# Fitting a Minibinder to a Helical Surface of N-Acetylglucosaminidase

A binder for this site on a Thermoactinomycetaceae N-acetylglucosaminidase faces a problem of mixed chemistry. It must cover nonpolar side chains projecting from helices while accommodating the tyrosines, histidines and charged groups beside them.

Target sequence: MKLSVQDAFSGKIKSIVLTQALNTLEETVSIQEGVNPVKYESGAWVPATSTDILEFCDPALSLEGNQVMQHIKLSSIPDISIEHLNEFLVGKGVLEEAGMIFLVAGMVYHVDPIYLAVHSSLETGNGSSRLARGVVEGYEGYYNMYGIKAWTELNGAIYAKEQGWDSVYKAILGGAEYIGFNYIHAGQDTLYKMRWNPLNPGTHQYATDIAWASKQANKLADIYLEFFSDVGYQWDIPIYK

Starting binder sequence: MTVEELQEMLADIYEKYPEDMTDEAKAEAEAIINDKTDDPDEIKAKMVKYFKKYLGMSKRVREALA

In silico complex, binder last:
């Protein structure tokens, strides 16, 4: 018997809802095979096979362990305090003491503020990146607190200036708007849905890496277990025909 | 964050969505923005209560959730 993140949170489930896909799992895997899925293997990105896709796309394989984190409903707002968010943010550079800003951003844009804070810390090197500190040359005083459009540091800084993110709070709020609009409020409000989009598979997918949602779940699980295991979450589990 | 920074943040949010707010929501935001307190924790508490009451202020968010 394996212990799971779900076992740690068992007394704190706020709700569980189901997302009913229009395809069978087999049909979905076939569609996904046609849209350039990749895996990292032996130092290179290579095409993923249907067997590879199935191992990550099958919801039955993500209902235990760290992988349940793929299914937290990120459009919801758990009962979380400023002080609790700040406990997580201790020692995270420019993010330190930003719990109020993350909580407000979550409430304004109806995005889980815990996810916003955790995601920001992961994307900014715990608040230490040049983008987070607003010190990119030529773009000083503009902040990007989630690495939005940052396939290079310069691209991220250009985007921050275009958005007018000239303070930490504006960047946290503006980035939360971006995150909410492009996926979470487009009906893809779990990591699983961002990757696989079970209501419209093969379209509007955050990544081609078949392990993307699994990797995100692993990163979140350790942090949630350490800092946020006493919080009640909403969950959304995909069901195929 | 200082009281002034907190009030500035609320004012910026308020100015972004003026067409989306009831008269009551506007009046409550203005009361917080104009509060004379020097205690940042008092302003934080008022803002949290405010945003819980008026969850999802952005018109785009409300339309997406409808």
């Amino acid at each position: 018997m394996k212990l799971s993140v779900q076992d740690a949170f068992s007394g704190k489930i706020k709700s569980i809802v189901l997302t009913q896909a229009l395809n069978t799992l087999e049909e979905t895997v076939s569609i996904q095979e046609g849209v350039n899925p990749v895996k990292y293997e032996s130092g290179a990105w290579v095409p993923a096979t249907s067997t590879d896709i199935l191992e990550f796309c099958d919801p039955a394989l993500s209902l235990e362990g760290n992988q349940v984190m793929q299914h937290i409903k990120l459009s919801s707002i758990p009962d979380i305090s400023i002080e609790h968010l700040n406990e997580f943010l201790v020692g995270k550079g420019v993010l330190e003491e930003a719990g109020m800003i993350f909580l407000v951003a979550g409430m304004v844009y109806h995005v889980d503020p815990i996810y916003l804070a955790v995601h920001s810390s992961l994307e900014t090197g715990n608040g230490s990146s040049r983008l987070a500190r607003g010190v990119v040359e030529g773009y000083e005083g503009y902040y990007n607190m989630y690495g939005i459009k940052a396939w290079t540091e310069l691209n991220g800084a250009i985007y921050a200036k275009e958005q007018g993110w000239d303070s930490v709070y504006k960047a946290i709020l503006g980035g939360a708007e971006y995150i909410g609009f492009n996926y979470i409020h487009a009906g893809q409000d779990t990591l699983y849905k961002m990757r696989w989009n079970p209501l419209n598979p093969g379209t509007h997918q955050y990544a081609t890496d078949i392990a993307w949602a699994s990797k995100q779940a692993n990163k979140l699980a350790d942090i949630y277990l350490e800092f946020f295991s006493d919080v009640g979450y909403q969950w959304d589990i995909p069901i195929y025909k | 964050m200082t009281v002034e920074e907190l009030q500035e943040m609320l004012a910026d949010i308020y100015e972004k969505y003026p067409e989306d707010m009831t008269d009551e929501a506007k009046a409550e935001a203005e009361a917080i923005i104009n509060d004379k307190t020097d205690d940042p924790d008092e302003i934080k508490a008022k803002m949290v209560k405010y945003f819980k009451k008026y969850l999802g202020m952005s018109k785009r968010v409300r339309e997406a959730l409808a």

The binder has 66 residues, so every higher-numbered residue below belongs to the target. All structures and outcomes here are computed predictions, not measurements.

## Variant 1: E8A

The E8A variant's predicted engagement with the target remains steady. Glu8, in the binder's first helix, only grazes the target's Tyr169, and alanine does the same, so the carboxylate appears to contribute little. The starting design remains the running best.

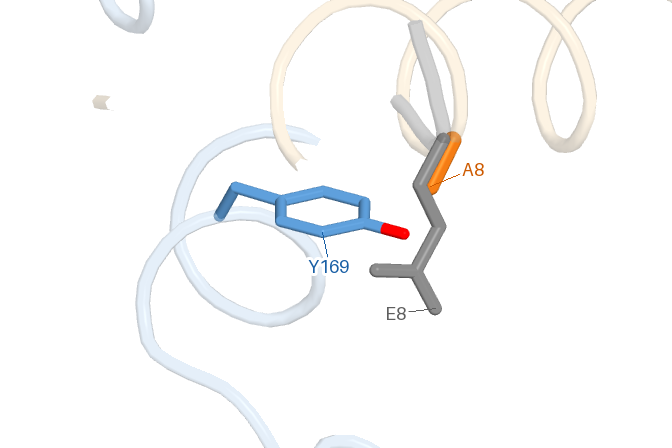
E8A near the target's Tyr169, with the old side chain gray, the new one orange and target residues blue. Dashes in these pictures mark polar contacts in a single prediction; a bond that most other predictions lack is treated as absent in the text.

## Variant 2: D12K

The D12K change severely hurts predicted binding. Asp12, in helix 1, rests against Tyr169 and hydrogen-bonds to it, whereas the lysine variant cannot be placed reliably on the target. A long, positive side chain may crowd this spot or repel nearby Lys170. The mutation is dropped.

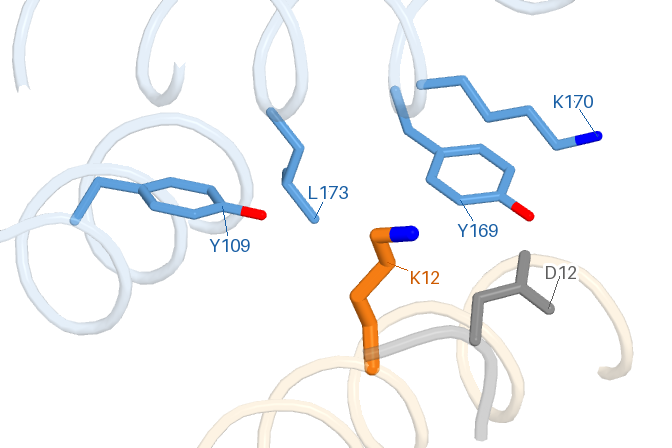
D12K with the target's Tyr109, Tyr169, Lys170 and Leu173.

## Variant 3: L55M+G56P

The computed affinity of L55M+G56P, set against the running best, comes out even. In the loop after helix 3, Leu55 contacts Ile77, Met107 and His110, while methionine keeps only Met107. Proline, lacking an amide hydrogen, gives up Gly56's backbone hydrogen bond to Met107. These contacts seem dispensable, but the pair is not kept.

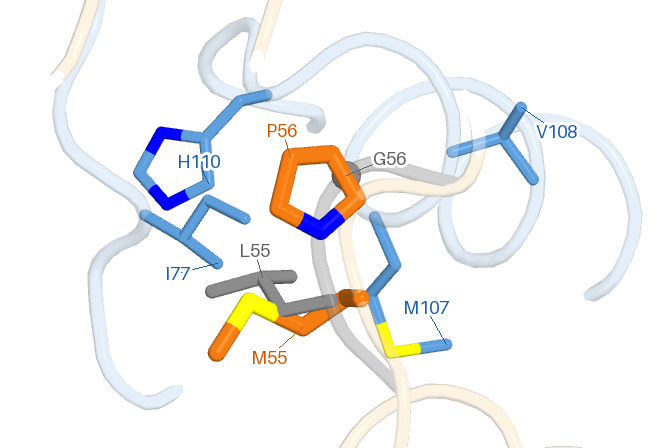
L55M+G56P with the target's Ile77, Met107, Val108 and His110.

## Variant 4: K16S+M47L

As a variant of the running best, K16S+M47L is a weaker predicted binder. Serine in helix 1 cannot replace Lys16's salt bridge to Glu177. Leucine in helix 3 preserves Met47's contact with Met100, but Leu6 loses Met100, Val48 loses Leu103 and Leu55 loses Ile77. Either the missing bridge or the altered packing could be responsible, and both mutations are dropped.

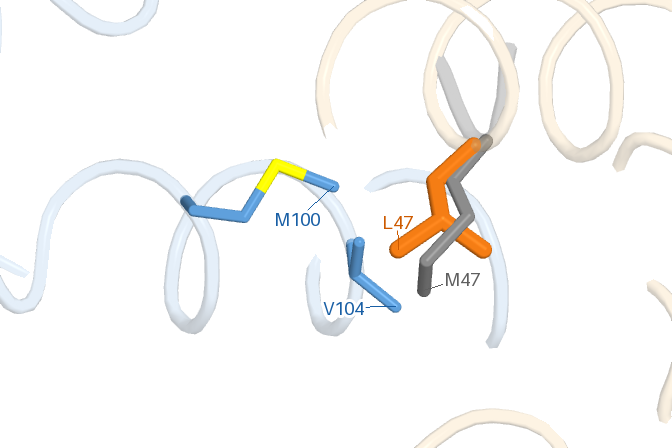
M47L with the target's Met100 and Val104.

## Variant 5: E8A+L55P

The model suggests that E8A+L55P leaves affinity higher than before. Ala8 still just brushes Tyr169. Pro55 gives up leucine's contacts with Ile77 and His110 and only skims Met107, while the binder's Met57 settles against Val108.

Because E8A alone is neutral, the proline is the likelier cause. Its ring restricts the backbone and may hold the loop in a useful shape. This variant becomes the running best.

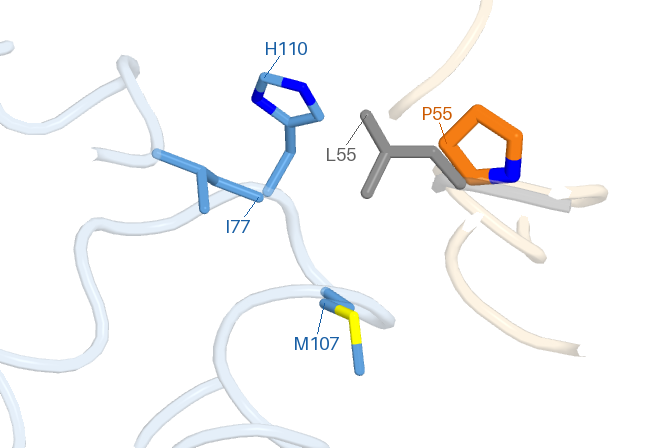
L55P with the target's Ile77, Met107 and His110.

## Variant 6: P18E

The P18E variant's engagement with the target likely intensifies. Neither residue at this helix 1 position makes a lasting target contact, and Gly56's backbone hydrogen bond to Met107 disappears, so the contacts do not explain the gain. Glutamate may simply suit the helix better than proline. P18E joins E8A and L55P in the running best.

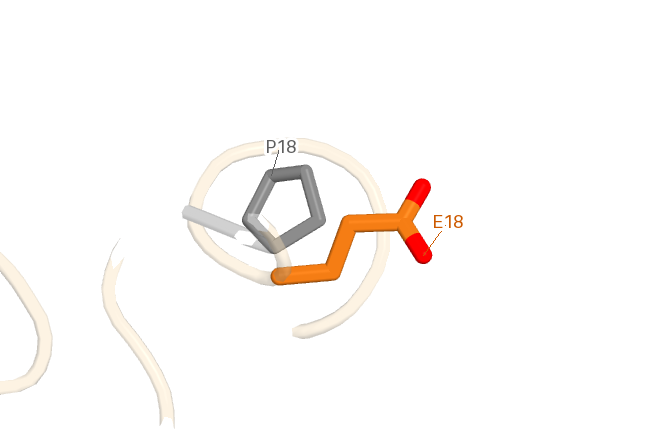
P18E, with no target residue close enough to be drawn.

## Variant 7: K52E+G56A

The K52E+G56A change is neutral for predicted binding. Position 52, in helix 3, only grazes Met107 with either charge. Ala56 restores the loop's backbone hydrogen bond to Met107, and Val61 gains contact with His185. With no net benefit, neither mutation is kept.

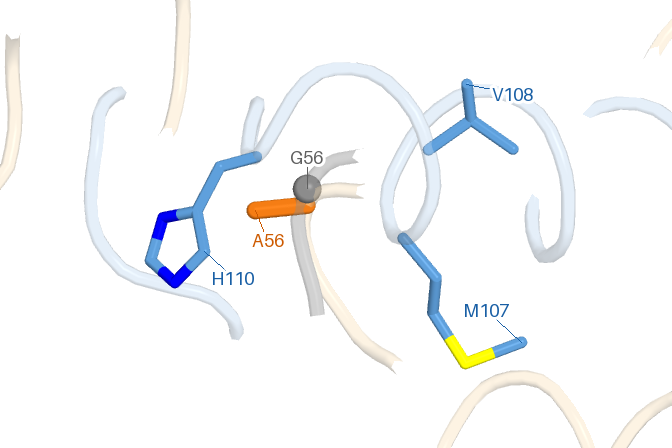
G56A with the target's Met107, Val108 and His110.

## Variant 8: S58F

The modelled affinity of S58F comes out behind that of the running best. Ser58, in the loop before helix 4, lies lightly against Phe181, whereas phenylalanine leans on Val108. Leu65 gains His185, but Met57 loses Val108 and Arg60 loses its hydrogen bond to the Phe181 backbone. The bulky ring apparently disturbs its neighbors, and serine stays.

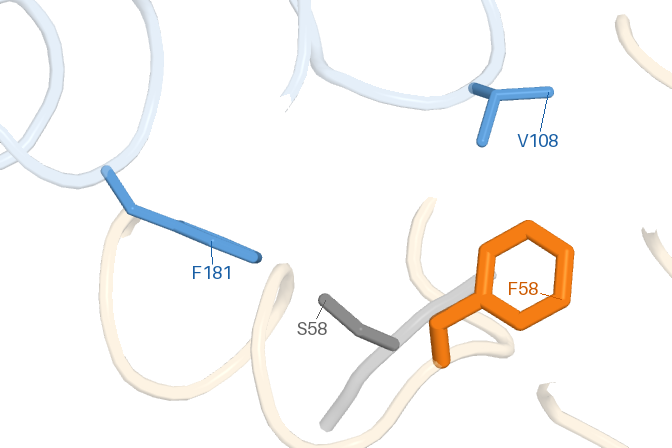
S58F with the target's Val108 and Phe181.

## Variant 9: M47Q+F51D

M47Q+F51D is predicted to be a far weaker binder than the running best. In helix 3, Met47 covers Met100, and Phe51 spans Val104, Met107 and Val108. With both replaced, no dependable binding arrangement emerges. Burying polar groups, especially a carboxylate, on this nonpolar patch is probably costly, although the two effects cannot be separated. The pair is dropped.

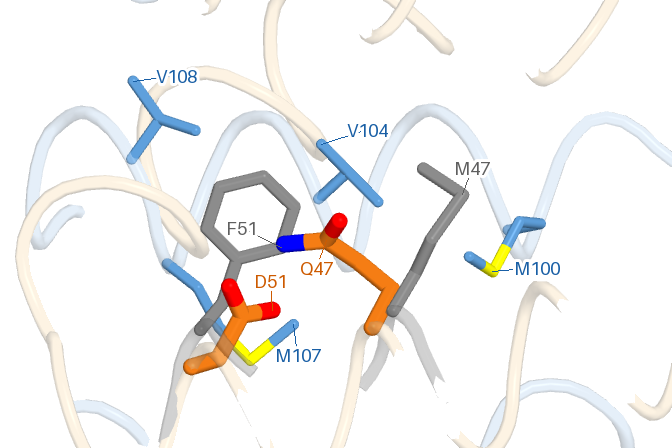
M47Q+F51D laid onto the earlier design's pose, with the target's Met100, Val104, Met107 and Val108.

## Variant 10: K16Q

The model suggests that K16Q leaves affinity where it was. Lys16's salt bridge to Glu177 becomes a hydrogen bond from glutamine. A neutral donor with enough reach therefore seems to serve as well as a positive charge. The running best retains lysine.

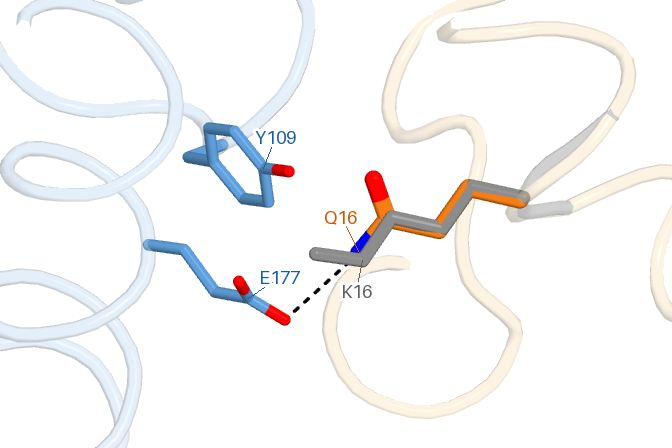
K16Q with the target's Tyr109 and Glu177.

## Variant 11: E5W+F51Y

The E5W+F51Y variant's engagement with the target likely holds steady. In helix 1, Glu5 only brushes Tyr169, while tryptophan lies against both Tyr169 and Ile101. Tyr51 keeps phenylalanine's contacts with Val104, Met107 and Val108, and Met1 replaces Leu6 against Met100. The added aromatic surface brings no net gain, so the pair is not kept.

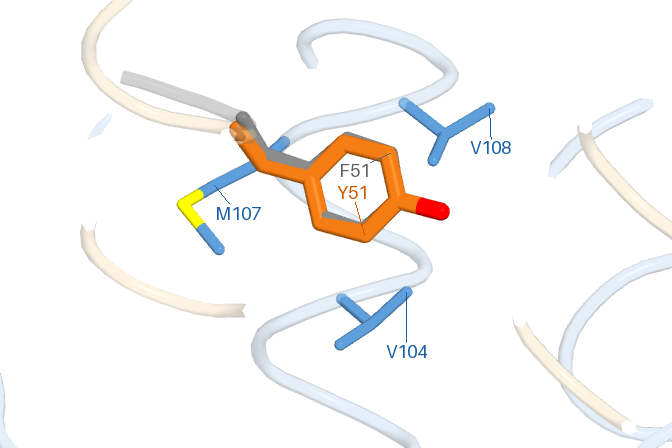
F51Y with the target's Val104, Met107 and Val108.

## Variant 12: V48G

The V48G change is neutral for computed binding. Val48, in helix 3, contacts Met100 and Met107, whereas glycine merely skims Met100 and Leu103. Leu6 loses Met100, Lys44 loses Ile82, and Tyr17 loses its hydrogen bond to Glu177.

Farther along, Gly56 regains its backbone bond to Met107, and Val61 and Leu65 meet His185. These gains may offset the losses. Valine stays.

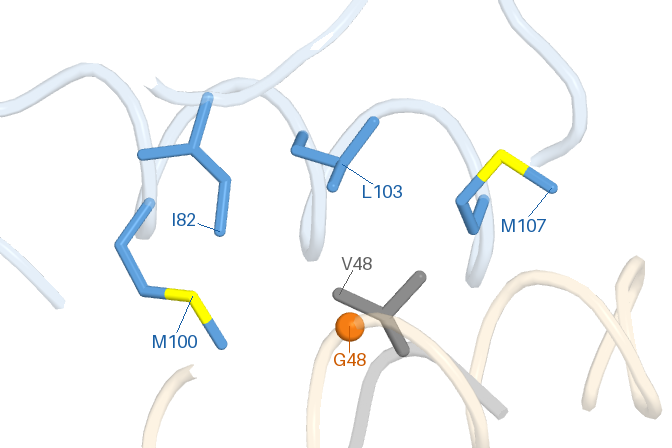
V48G with the target's Ile82, Met100, Leu103 and Met107.

## Variant 13: D12G

The predicted affinity of D12G comes out even with the running best. Glycine surrenders both the hydrogen bond and the packing that Asp12 makes with Tyr169. The failure of D12K therefore probably reflects lysine's bulk or charge rather than the loss of aspartate. Asp12 is retained.

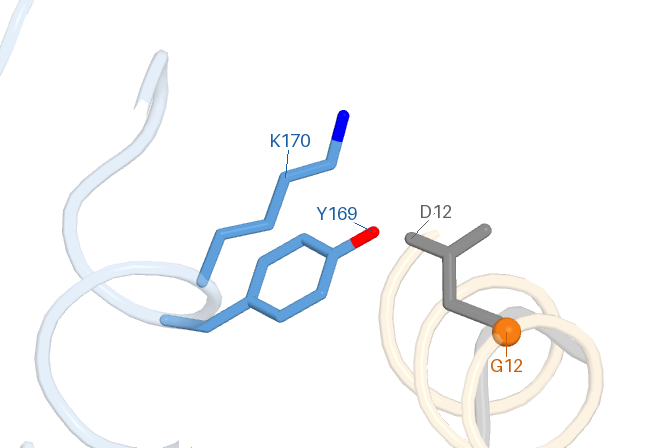
D12G with the target's Tyr169 and Lys170.

## Variant 14: S58I+A64Y

As a variant of the running best, S58I+A64Y is a much weaker predicted binder. Ser58 originally grazes Phe181, and Ala64, in helix 4, sits against His185. Once both are enlarged, the model finds no convincing placement for the binder. Crowding would agree with the S58F result, but either mutation could be responsible. Both are dropped.

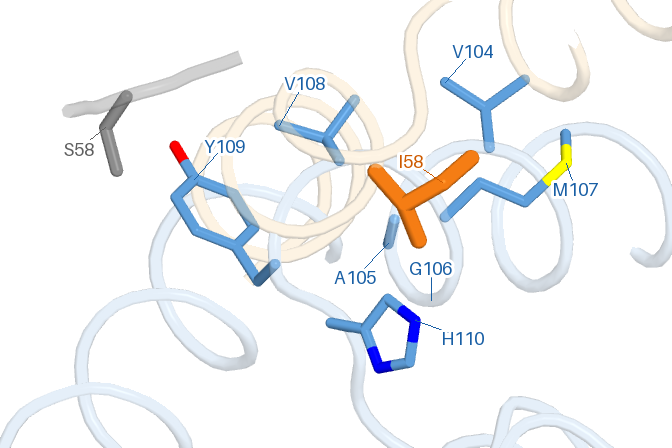
S58I in the variant laid onto the earlier design's pose, with target residues Val104 through His110.

## Variant 15: F51L

The model suggests that F51L leaves affinity unchanged. Leucine reaches the same Val104, Met107 and Val108 as phenylalanine, while Lys52 gains contact with Met107 and Met57 loses Val108. Position 51 appears to need hydrophobic bulk, but not necessarily a ring. The running best keeps Phe51.

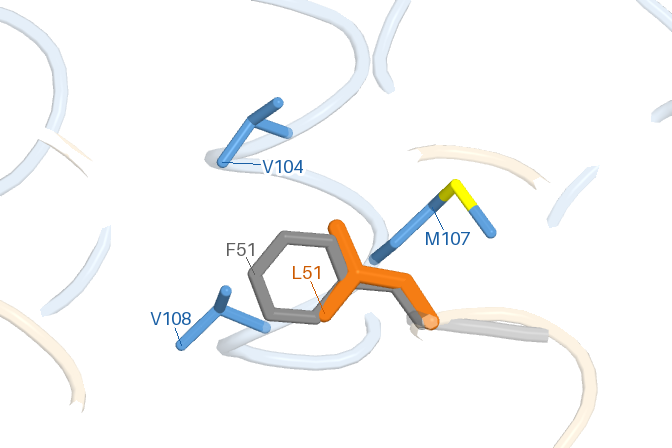
F51L with the target's Val104, Met107 and Val108.

## Variant 16: M57L

The M57L variant's expected engagement with the target remains steady. Met57 extends from the loop to Val108, whereas the shorter, branched leucine makes no persistent target contact. This suggests that the Met57 contact alone does not account for the gain in variant 5. Methionine stays.

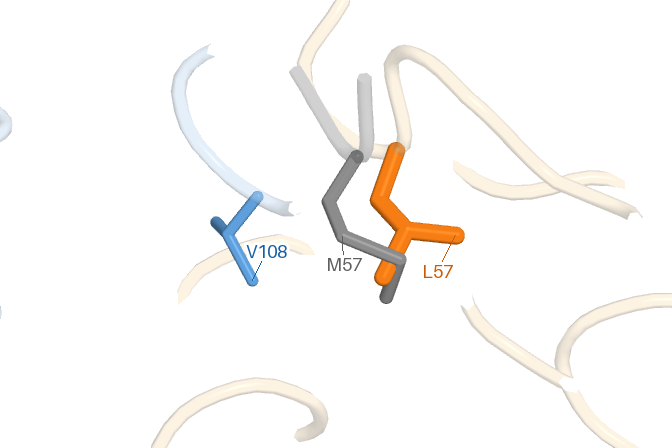
M57L with the target's Val108.

## Variant 17: M57I

The M57I change is neutral for predicted binding. Isoleucine, branched closer to the backbone, also loses methionine's contact with Val108. The loop apparently tolerates all three hydrophobic residues, whether or not they reach the target. The running best is unchanged.

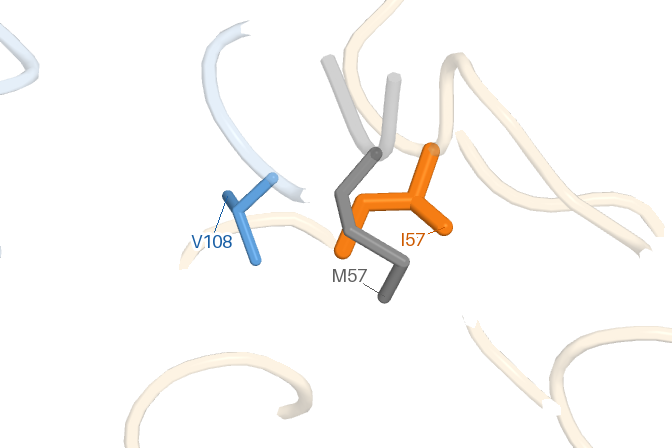
M57I with the target's Val108.

## The best design

The best design is variant 6, carrying E8A+P18E+L55P. It is predicted to bind more strongly than the start, and its interface is modelled with confidence.

Final binder sequence: MTVEELQAMLADIYEKYEEDMTDEAKAEAEAIINDKTDDPDEIKAKMVKYFKKYPGMSKRVREALA

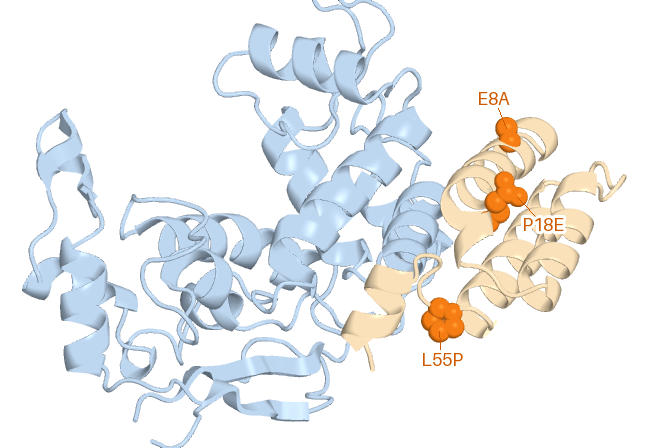
The final complex, with the target pale blue, the binder pale orange and the side chains that differ from the start as orange spheres.

## What the target wants from a binder

The predictions favor hydrophobic cover for the target helix bearing Met100, Ile101, Val104, Met107 and Val108. The binder supplies it through Met1, Leu6, Met9 and Ile13 on one side and Met47, Val48 and Phe51 on the other. Position 51 accepts phenylalanine, leucine or, alongside E5W, tyrosine, while positions 48 and 57 can lose contacts at little apparent cost.

At the polar border, the models favor a long hydrogen-bond donor at binder position 16, lysine or glutamine, facing Glu177. Tyr17 bonds to Tyr109 and Glu177, and position 12 accepts aspartate or glycine beside Tyr169. In helix 4, Arg60 bonds to the Phe181 backbone, while Val61, Ala64 and Leu65 cover Tyr109, Phe181, His185 and His110. Proline at 55 and glutamate at 18 are also favored, perhaps for their effects on the binder's own shape.

The predictions argue against lysine at 12, phenylalanine at 58, polar residues at 47 and 51 together, enlarging 58 and 64 together, and combining serine at 16 with leucine at 47.